Binder edits against an anti-sigma factor antagonist

The target is an anti-sigma factor antagonist from Streptosporangiaceae.

Target sequence: MTKLSIQVTHYRACVVVSVAGDLDKVSTPELDRTFADLLAEGHVHMIIDVSDLEFCDSTGVWMLLSGLRRTFEAGGWLRLAGVRGFLERLLELTRLGDAFPTDPSVAESLRHAPTRRTGPAPPPTVA

Starting minibinder sequence: GIEEAAEEIRSILIKYARGENIEDVIKEAEKLLNKLKNDGEFKDYVKEAEKEAESIIGGYSEDQKKNIALITLLIILVQLKKAQQ

In silico complex, binder last:
């Protein structure tokens, strides 16, 4: 079992991905799959709630950067909510924090959620 | 120096995050890693970072491992800089 818990909550045209525990070389594939699944479903506006993240190594940081790139390429955005503790110190030390839009809480991040869908229409079902 | 190397790494990672051409970002990452690998000041730290990236199991490509190695190296370098204070 990985030491990472992921919970997905839908809010209007946005999803909140809450991660808890350790984001590292063992657990990042689970988050990678979560990003891929959400993007395939058309969810391009993501809030990553990291308030319960206890540890993050280089692979974890890369996974967060990957999420940022993938949402940007899909025409959306990714924000980090609740950066604190180990991750806050790591982003401050590396000065990679400037790459990420951040908010103190999910509630603040939700102020950026679209009030209606602004992305491309879903593709029609092929008969 | 350390600060210059750290800034070069950050630049590549920010280009990645901004969606710049992935082949160009990977080439820059490889070029920087090779440059530092041949520098006596950094070569052992680069080997450590690359070894850590190679230990990853579960389907990351060699190109993705280069980005992970750069982040590992950045962490090493900024911790070394902090210890000099």
């Amino acid at each position: 079992m990985t030491k990472l818990s992921i919970q997905v909550t839908h809010y209007r045209a946005c999803v909140v991905v809450s991660v808890a525990g350790d984001l590292d070389k063992v657990s990042t594939p689970e988050l990678d799959r979560t990003f891929a699944d959400l993007l395939a479903e058309g969810h391009v506006h993501m809030i990553i709630d990291v308030s319960d993240l206890e540890f993050c190594d280089s692979t974890g940081v890369w996974m967060l950067l990957s999420g940022l790139r993938r949402t940007f390429e899909a025409g959306g955005w990714l924000r980090l909510a609740g950066v604190r503790g180990f991750l806050e110190r790591l982003l401050e030390l590396t000065r990679l924090g400037d790459a990420f839009p951040t908010d103190p809480s999910v509630a603040e991040s939700l102020r950026h959620a679209p009030t209606r869908r602004t992305g491309p229409a879903p593709p029609p079902t092929v008969a | 120096g350390i600060e210059e190397a750290a800034e070069e790494i950050r630049s590549i990672l920010i280009k990645y995050a901004r969606g710049e051409n992935i082949e160009d970002v990977i080439k820059e990452a490889e070029k920087l890693l090779n440059k530092l690998k041949n520098d006596g000041e950094f070569k052992d730290y680069v080997k450590e970072a690359e070894k850590e990236a190679e230990s990853i199991i579960g389907g990351y490509s060699e190109d993705q491992k280069k980005n992970i190695a750069l982040i590992t190296l950045l962490i090493i370098l900024v911790q070394l800089k902090k210890a000099q204070q």

All structures and outcomes here are computed predictions, and none has been tested by experiment.

1. Is I57G likely to make the binder stickier toward the target? Result: Yes, it is predicted to be stickier. In binder helix 3, I57 only grazes target K25, and glycine makes no lasting contact. Binder E52 also comes near the like-charged target D57, so the contacts do not explain the gain. This variant becomes the reference, the best design so far, on which further edits are made and judged.

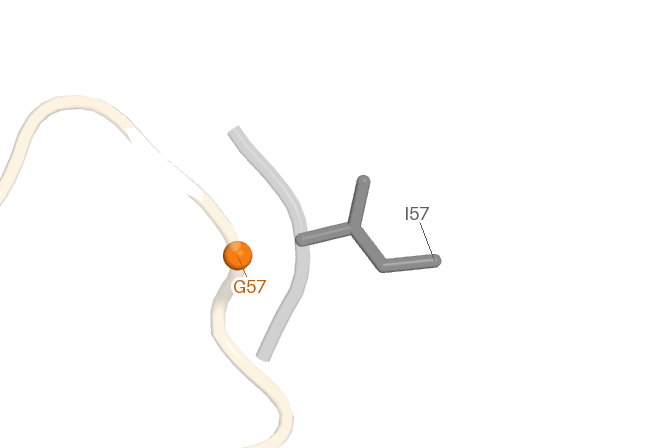
Binder edit I57G, with the old side chain gray and the new one orange; target residues, blue in close-ups, are too distant to appear here. Throughout, dashed lines are the polar contacts of just the one model drawn; the text goes by what most predictions agree on, which may be fewer bonds.

2. How is binding affected by I68Q? Result: Negatively, in the prediction. In binder helix 4, I68 rests against target W62. Glutamine keeps that contact and adds a hydrogen bond to target T59, while binder V78 loses target T94. The new bond may not repay the cost of burying a polar amide beside the tryptophan. The reference keeps I68.

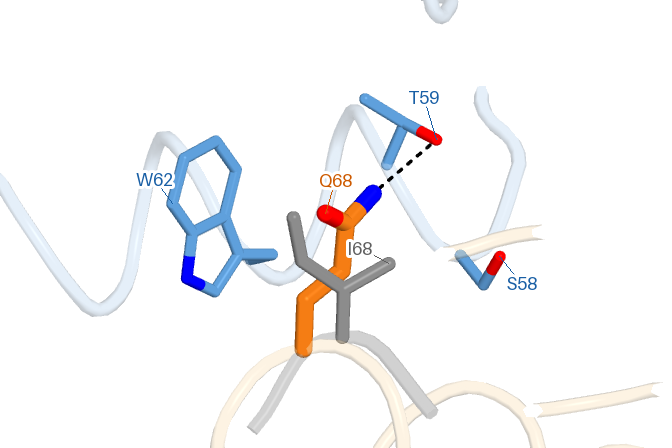
Binder edit I68Q with target S58, T59 and W62.

3. Does Y16E/K82V improve, impair or maintain binding? Result: It likely maintains predicted binding. In binder helix 1, Y16 lies against target L65, S66 and R69, with a backbone hydrogen bond to R69, whereas glutamate only brushes R69. Valine at binder position 82 gives up most of the contact with target L93. Binder A17 gains packing against target L65, which may partly compensate. Neither edit is kept.

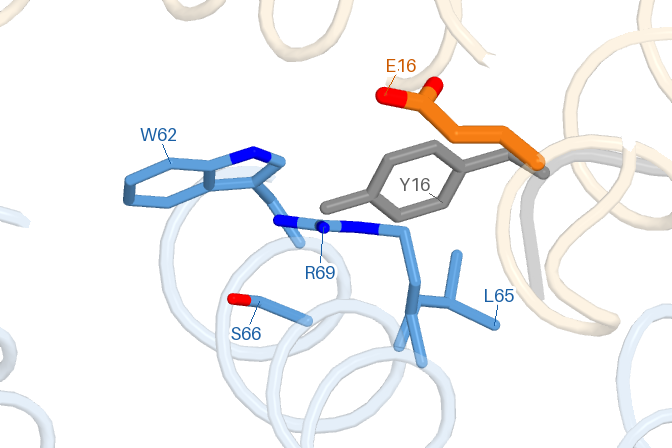
Binder edit Y16E with target W62, L65, S66 and R69.

4. Is R10K/A17Q/I56W/L74F likely to harm binding? Result: Yes, it is predicted to be very harmful. In the reference, binder R10 meets target R95, A17 meets target L68, I56 meets target T59, and L74 meets target T94 and L96. The variant cannot be placed reliably, so its contacts are unknown. Enlarging three packed side chains may crowd the interface, but no single edit can be blamed. The reference stands.

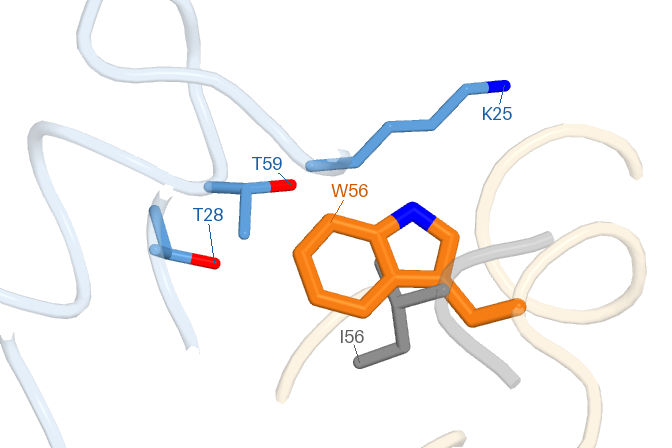
Binder edit I56W, laid onto the reference pose, with target K25, T28 and T59.

5. Does G19Q/T72H/I75F/V78H reduce the binder's hold on the target? Result: Yes, the predicted hold is greatly reduced. Binder loop position 19 stays marginal. In helix 4, H72 keeps the hydrogen bond to target S58, F75 spreads from target S58 and L90 onto D57, V61 and T94, and H78 adds a hydrogen bond to the backbone of target L93. The added contacts do not explain the loss, though three new rings may keep the helix from seating well. The edits are dropped.

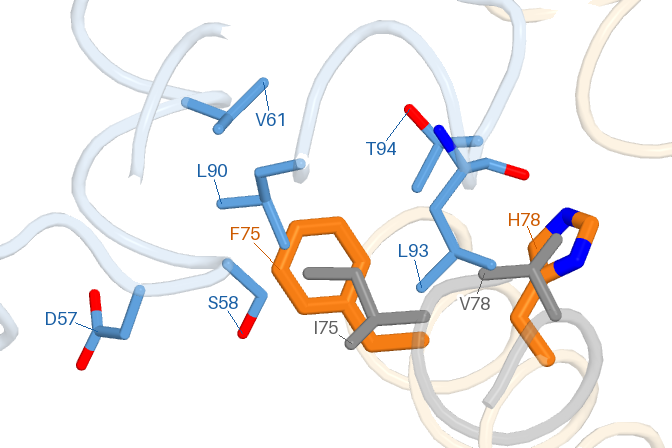
Binder edits I75F/V78H with target D57, S58, V61, L90, L93 and T94.

6. Is Y16I/E52P/I68V/K82E a favorable change for binding? Result: No, it is predicted to be strongly unfavorable. Binder I16 loses the tyrosine's packing, and the backbone hydrogen bonds from positions 16 and 20 to target R69 disappear. Binder V68 and E82 still meet target W62 and L93, respectively. Proline removes a like-charge pairing with target D57 but may distort helix 3, a plausible cause given that variant 3 tolerates losing Y16. The reference is unchanged.

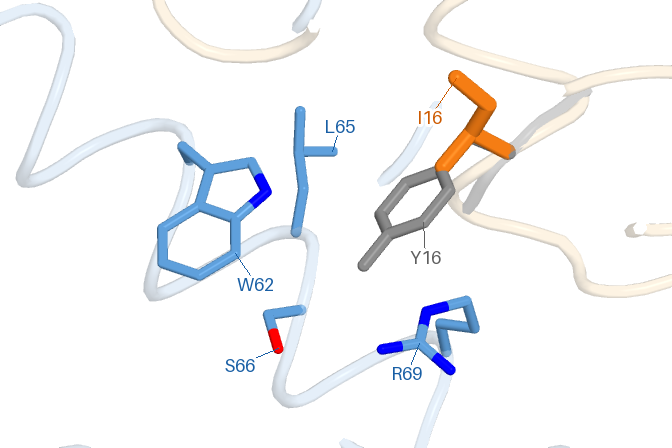
Binder edit Y16I with target W62, L65, S66 and R69.

7. Is T72Y/V78I likely to make the binder stickier? Result: No, it is predicted to be far less sticky. Binder T72 hydrogen-bonds to target S58, whereas tyrosine leans on S58 and bonds to target T59. Binder I78 covers target L93 and T94 just as valine does. Together with variant 5, this suggests that a ring fits poorly at position 72, although neither variant tests that alone. Both edits are set aside.

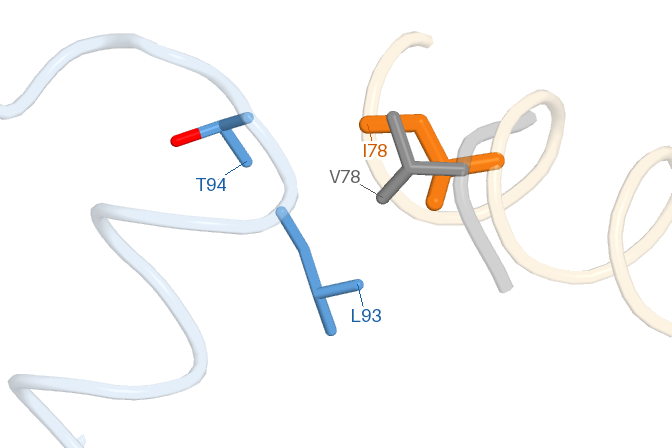
Binder edit V78I with target L93 and T94.

8. How is binding affected by E20Q? Result: It isn't, really, according to the prediction. This binder loop residue makes a backbone hydrogen bond to target R69 as either glutamate or glutamine. A main-chain bond needs no side-chain charge, which probably explains the tolerance. The reference keeps E20.

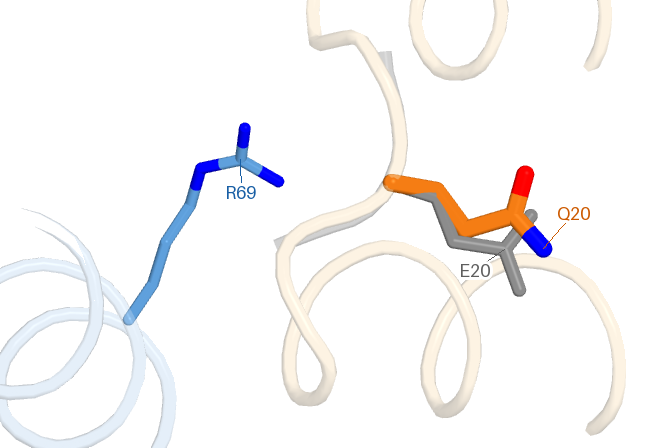
Binder edit E20Q with target R69.

9. Does Y16M/A17W/G19Q/I68A improve, impair or maintain binding? Result: It is expected to impair binding severely. Binder M16 only skims target R69, Q19 has no lasting contact, and the backbone bonds from positions 16 and 20 to R69 are lost. Binder W17 reaches beyond target L68 to A99, while A68 offers target W62 a smaller surface. The bulky W17 may push the neighboring loop away, but its effect is not isolated. No edit carries forward.

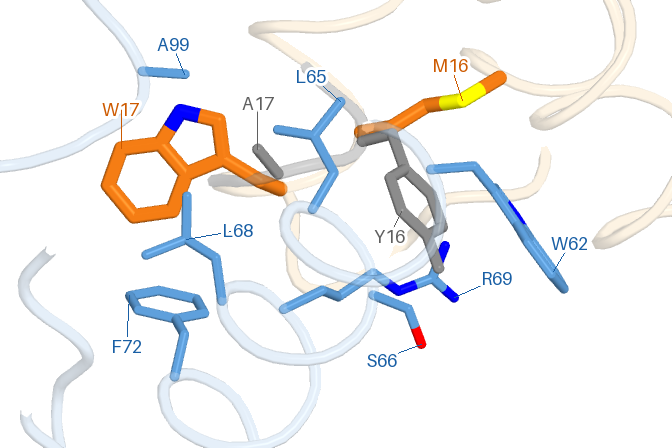
Binder edits Y16M/A17W with target W62, L65, S66, L68, R69, F72 and A99.

10. Is L13K/A17L/E20Q/I56V likely to harm binding? Result: Yes, the predicted harm is large. Binder L13 sits against target L65 and L96, and lysine retains only L96. Binder L17 adds target L65 and A99, V56 adds target K25, and Q20 loses the bond to target R69. Since E20Q alone is neutral, likelier causes are a charge among leucines at position 13 or extra bulk at 17. The reference stands.

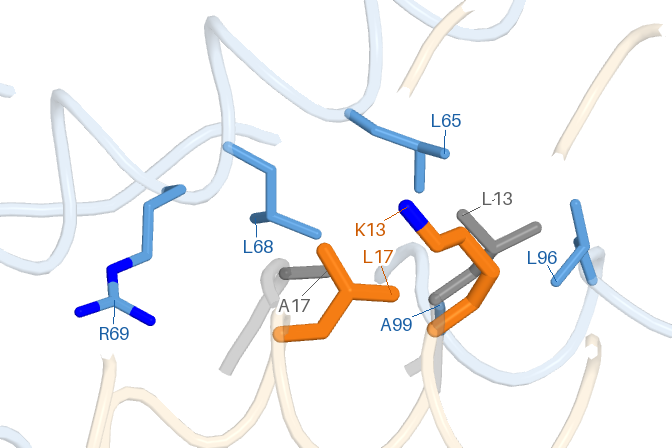
Binder edits L13K/A17L with target L65, L68, R69, L96 and A99.

11. Does R10Q loosen the binder's hold? Result: No, the modelled hold is about the same. In binder helix 1, R10 lies against target R95. Glutamine preserves that packing, also meets target T94 and hydrogen-bonds to its backbone. A long, neutral polar side chain apparently serves as well as arginine here. The reference retains R10.

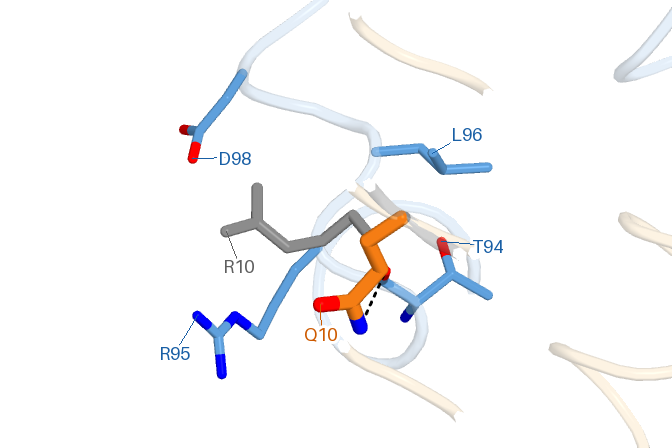
Binder edit R10Q with target T94, R95, L96 and D98.

12. Is Y16K/L74N favorable for binding? Result: No, it is computed to be highly unfavorable. No dependable bound arrangement emerges, so only the old contacts offer clues. Lysine at binder position 16 would put a positive charge near target R69, unlike the tolerated glutamate. Asparagine at 74 would replace the leucine's nonpolar contact with target T94 and L96 with a short amide. Either could contribute, and neither is kept.

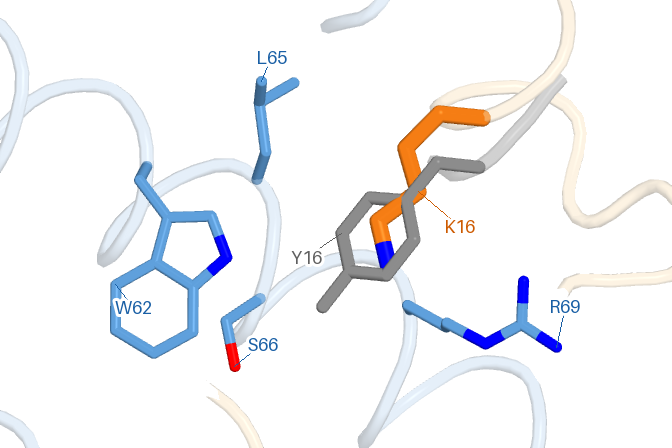
Binder edit Y16K, laid onto the reference pose, with target W62, L65, S66 and R69.

13. Is I71T/Q79K/L80I/A83E likely to make the binder stickier? Result: Yes, it is predicted to be stickier. All four edits lie in helix 4. Binder T71 meets target S58, V61 and W62 as isoleucine does, K79 just brushes target L93, and I80 and E83 have no stable target contact. Binder T72 gains packing against target S58, but these small changes do not clearly explain the improvement. This variant becomes the reference.

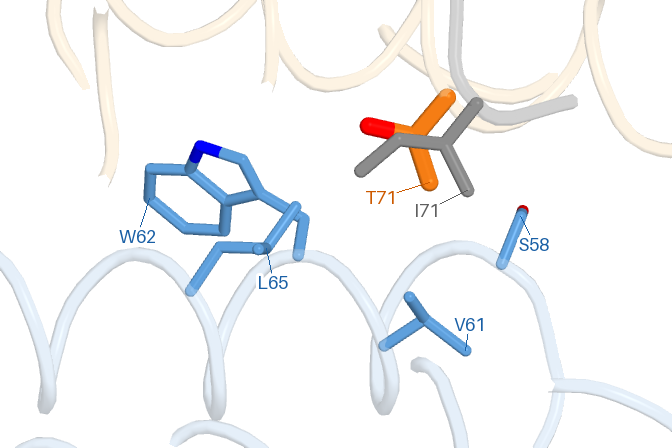
Binder edit I71T with target S58, V61, W62 and L65.

14. How is binding affected by E3R/I14V? Result: Predicted binding hardly changes. In helix 1, binder E3 has no lasting contact, while arginine comes near the like-charged target R95. Binder I14 grazes target L96, and valine lightly touches both L96 and A99. These contacts seem too peripheral to matter much in this pose. The reference stays as it is.

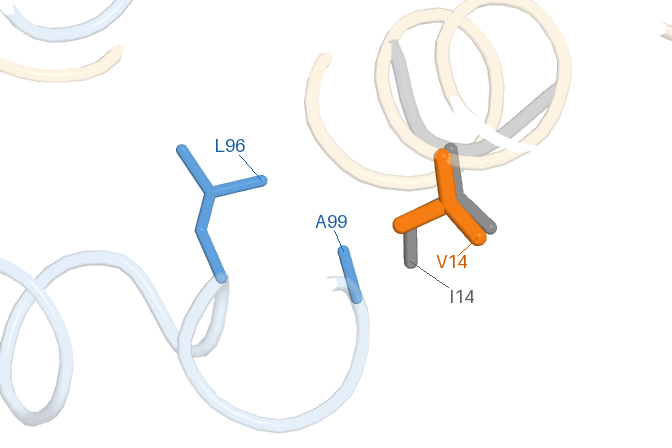
Binder edit I14V with target L96 and A99.

15. Does E3D/R10L/L13F/R18H improve, impair or maintain binding? Result: It is predicted to impair binding greatly. Binder L10 packs against target R95 and L96 but loses the arginine's hydrogen bond to the backbone of target T94. Binder F13 keeps target L65 but trades L96 for W62, and binder A17 leaves target L68. Binder D3 and H18 make no stable contact. The edits at 10 and 13 may therefore unseat helix 1. All four are dropped.

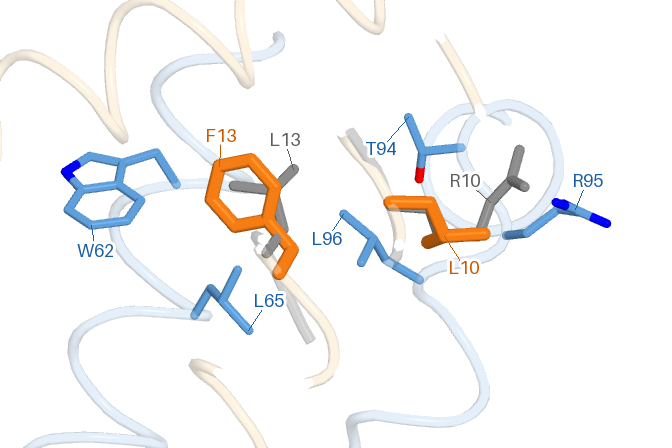
Binder edits R10L/L13F with target W62, L65, T94, R95 and L96.

16. Is T71I/E83A likely to harm binding? Result: No, it is predicted to be beneficial. Both edits restore starting residues. Binder T71 meets target S58, V61 and W62, whereas I71 now meets only W62, and position 83 still has no steady contact. Binder I14 gains target L96 and A99, and Y16 gains target W62, while hydrogen bonds from binder S55 to target K25 and from binder Y60 to target D32 disappear. The binder may be settling into better nonpolar packing. This variant becomes the reference.

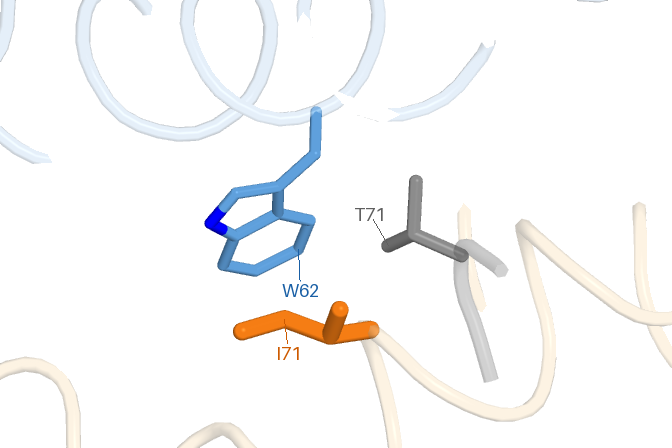
Binder edit T71I with target W62, the previous binder laid onto the new pose.

17. Does L74Y/L77N weaken the binder's hold? Result: Yes, the predicted hold is reduced. In this reference, binder L74 lies against target V61 and W62, and L77 against target T94. Tyrosine adds target S58 and L96 and a hydrogen bond to the S58 backbone, but asparagine scarcely reaches T94. Binder I14, Q64 and V78 also lose contacts with target A99, W62 and L90, respectively. These losses may outweigh the tyrosine's gains. Both leucines stay.

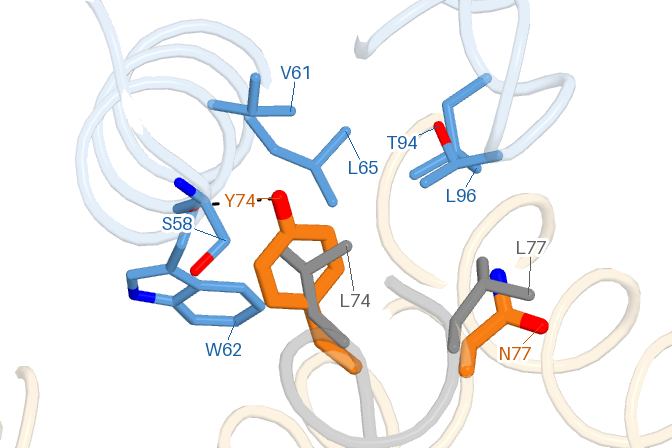
Binder edits L74Y/L77N with target S58, V61, W62, L65, T94 and L96.

18. Is V78H a favorable change for binding? Result: It is predicted to be neutral. At this helix 4 position, valine and histidine both rest against target S58 and L90, suggesting room for a ring. This does not settle the edit's role in variant 5, where it faces target L93 and T94. The reference keeps V78.

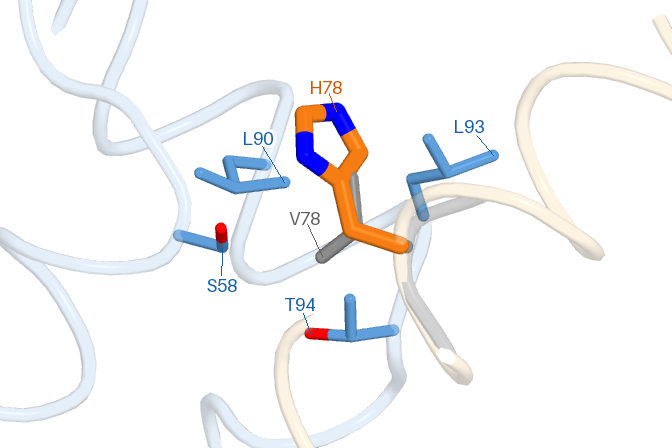
Binder edit V78H with target S58, L90, L93 and T94.

The best design overall is variant 16, which is predicted to bind far better than the start.

Final sequence: GIEEAAEEIRSILIKYARGENIEDVIKEAEKLLNKLKNDGEFKDYVKEAEKEAESIGGGYSEDQKKNIALITLLIILVKIKKAQQ

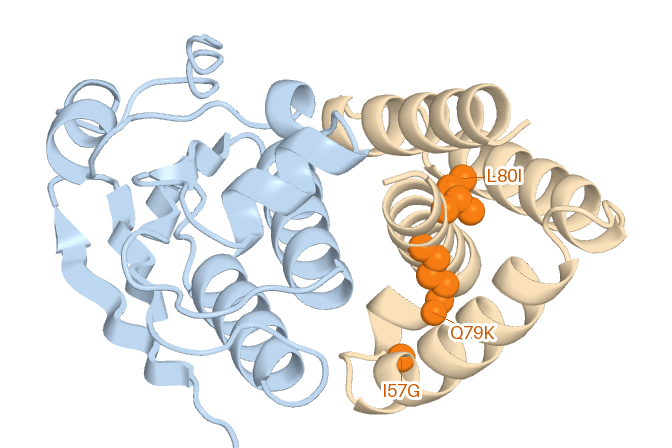
The final complex, with the target pale blue, the binder pale orange and side chains that differ from the start as orange spheres.

The net edits are I57G/Q79K/L80I, and none of these residues makes a firm target contact. Only Q79K/L80I separates this design from variant 1, so that pair appears to help indirectly. Binder L74 and V78 now occupy roughly the sites first held by I71 and I75, suggesting that helix 4 slides along the target by about a turn.

The predictions favor a binder that covers target W62 and the nearby nonpolar surface with medium-sized aliphatic side chains. Binder L70, I71 and L74 surround W62, L77 and V78 meet target T94 and L90, and L13 and I14 cover target L96. Polar residues suit the edges: binder E7 and R10 form salt bridges with target R95 and D98, S61 and Q64 hydrogen-bond to target D32, and Y60 bonds to target T28. Binder Y16 packs broadly and, like E20, makes a backbone bond to target R69.

The predictions tolerate glutamine at binder position 10 or 20, Y16E alongside K82V, and histidine at 78 in the final pose. They disfavor glutamine at 68 and, on evidence from combined edits only, lysine or phenylalanine at 13, bulk at 17, rings at 72, proline in helix 3, and replacement of L74 or L77. Overall, they favor well-fitted packing over simply adding contacts or hydrogen bonds.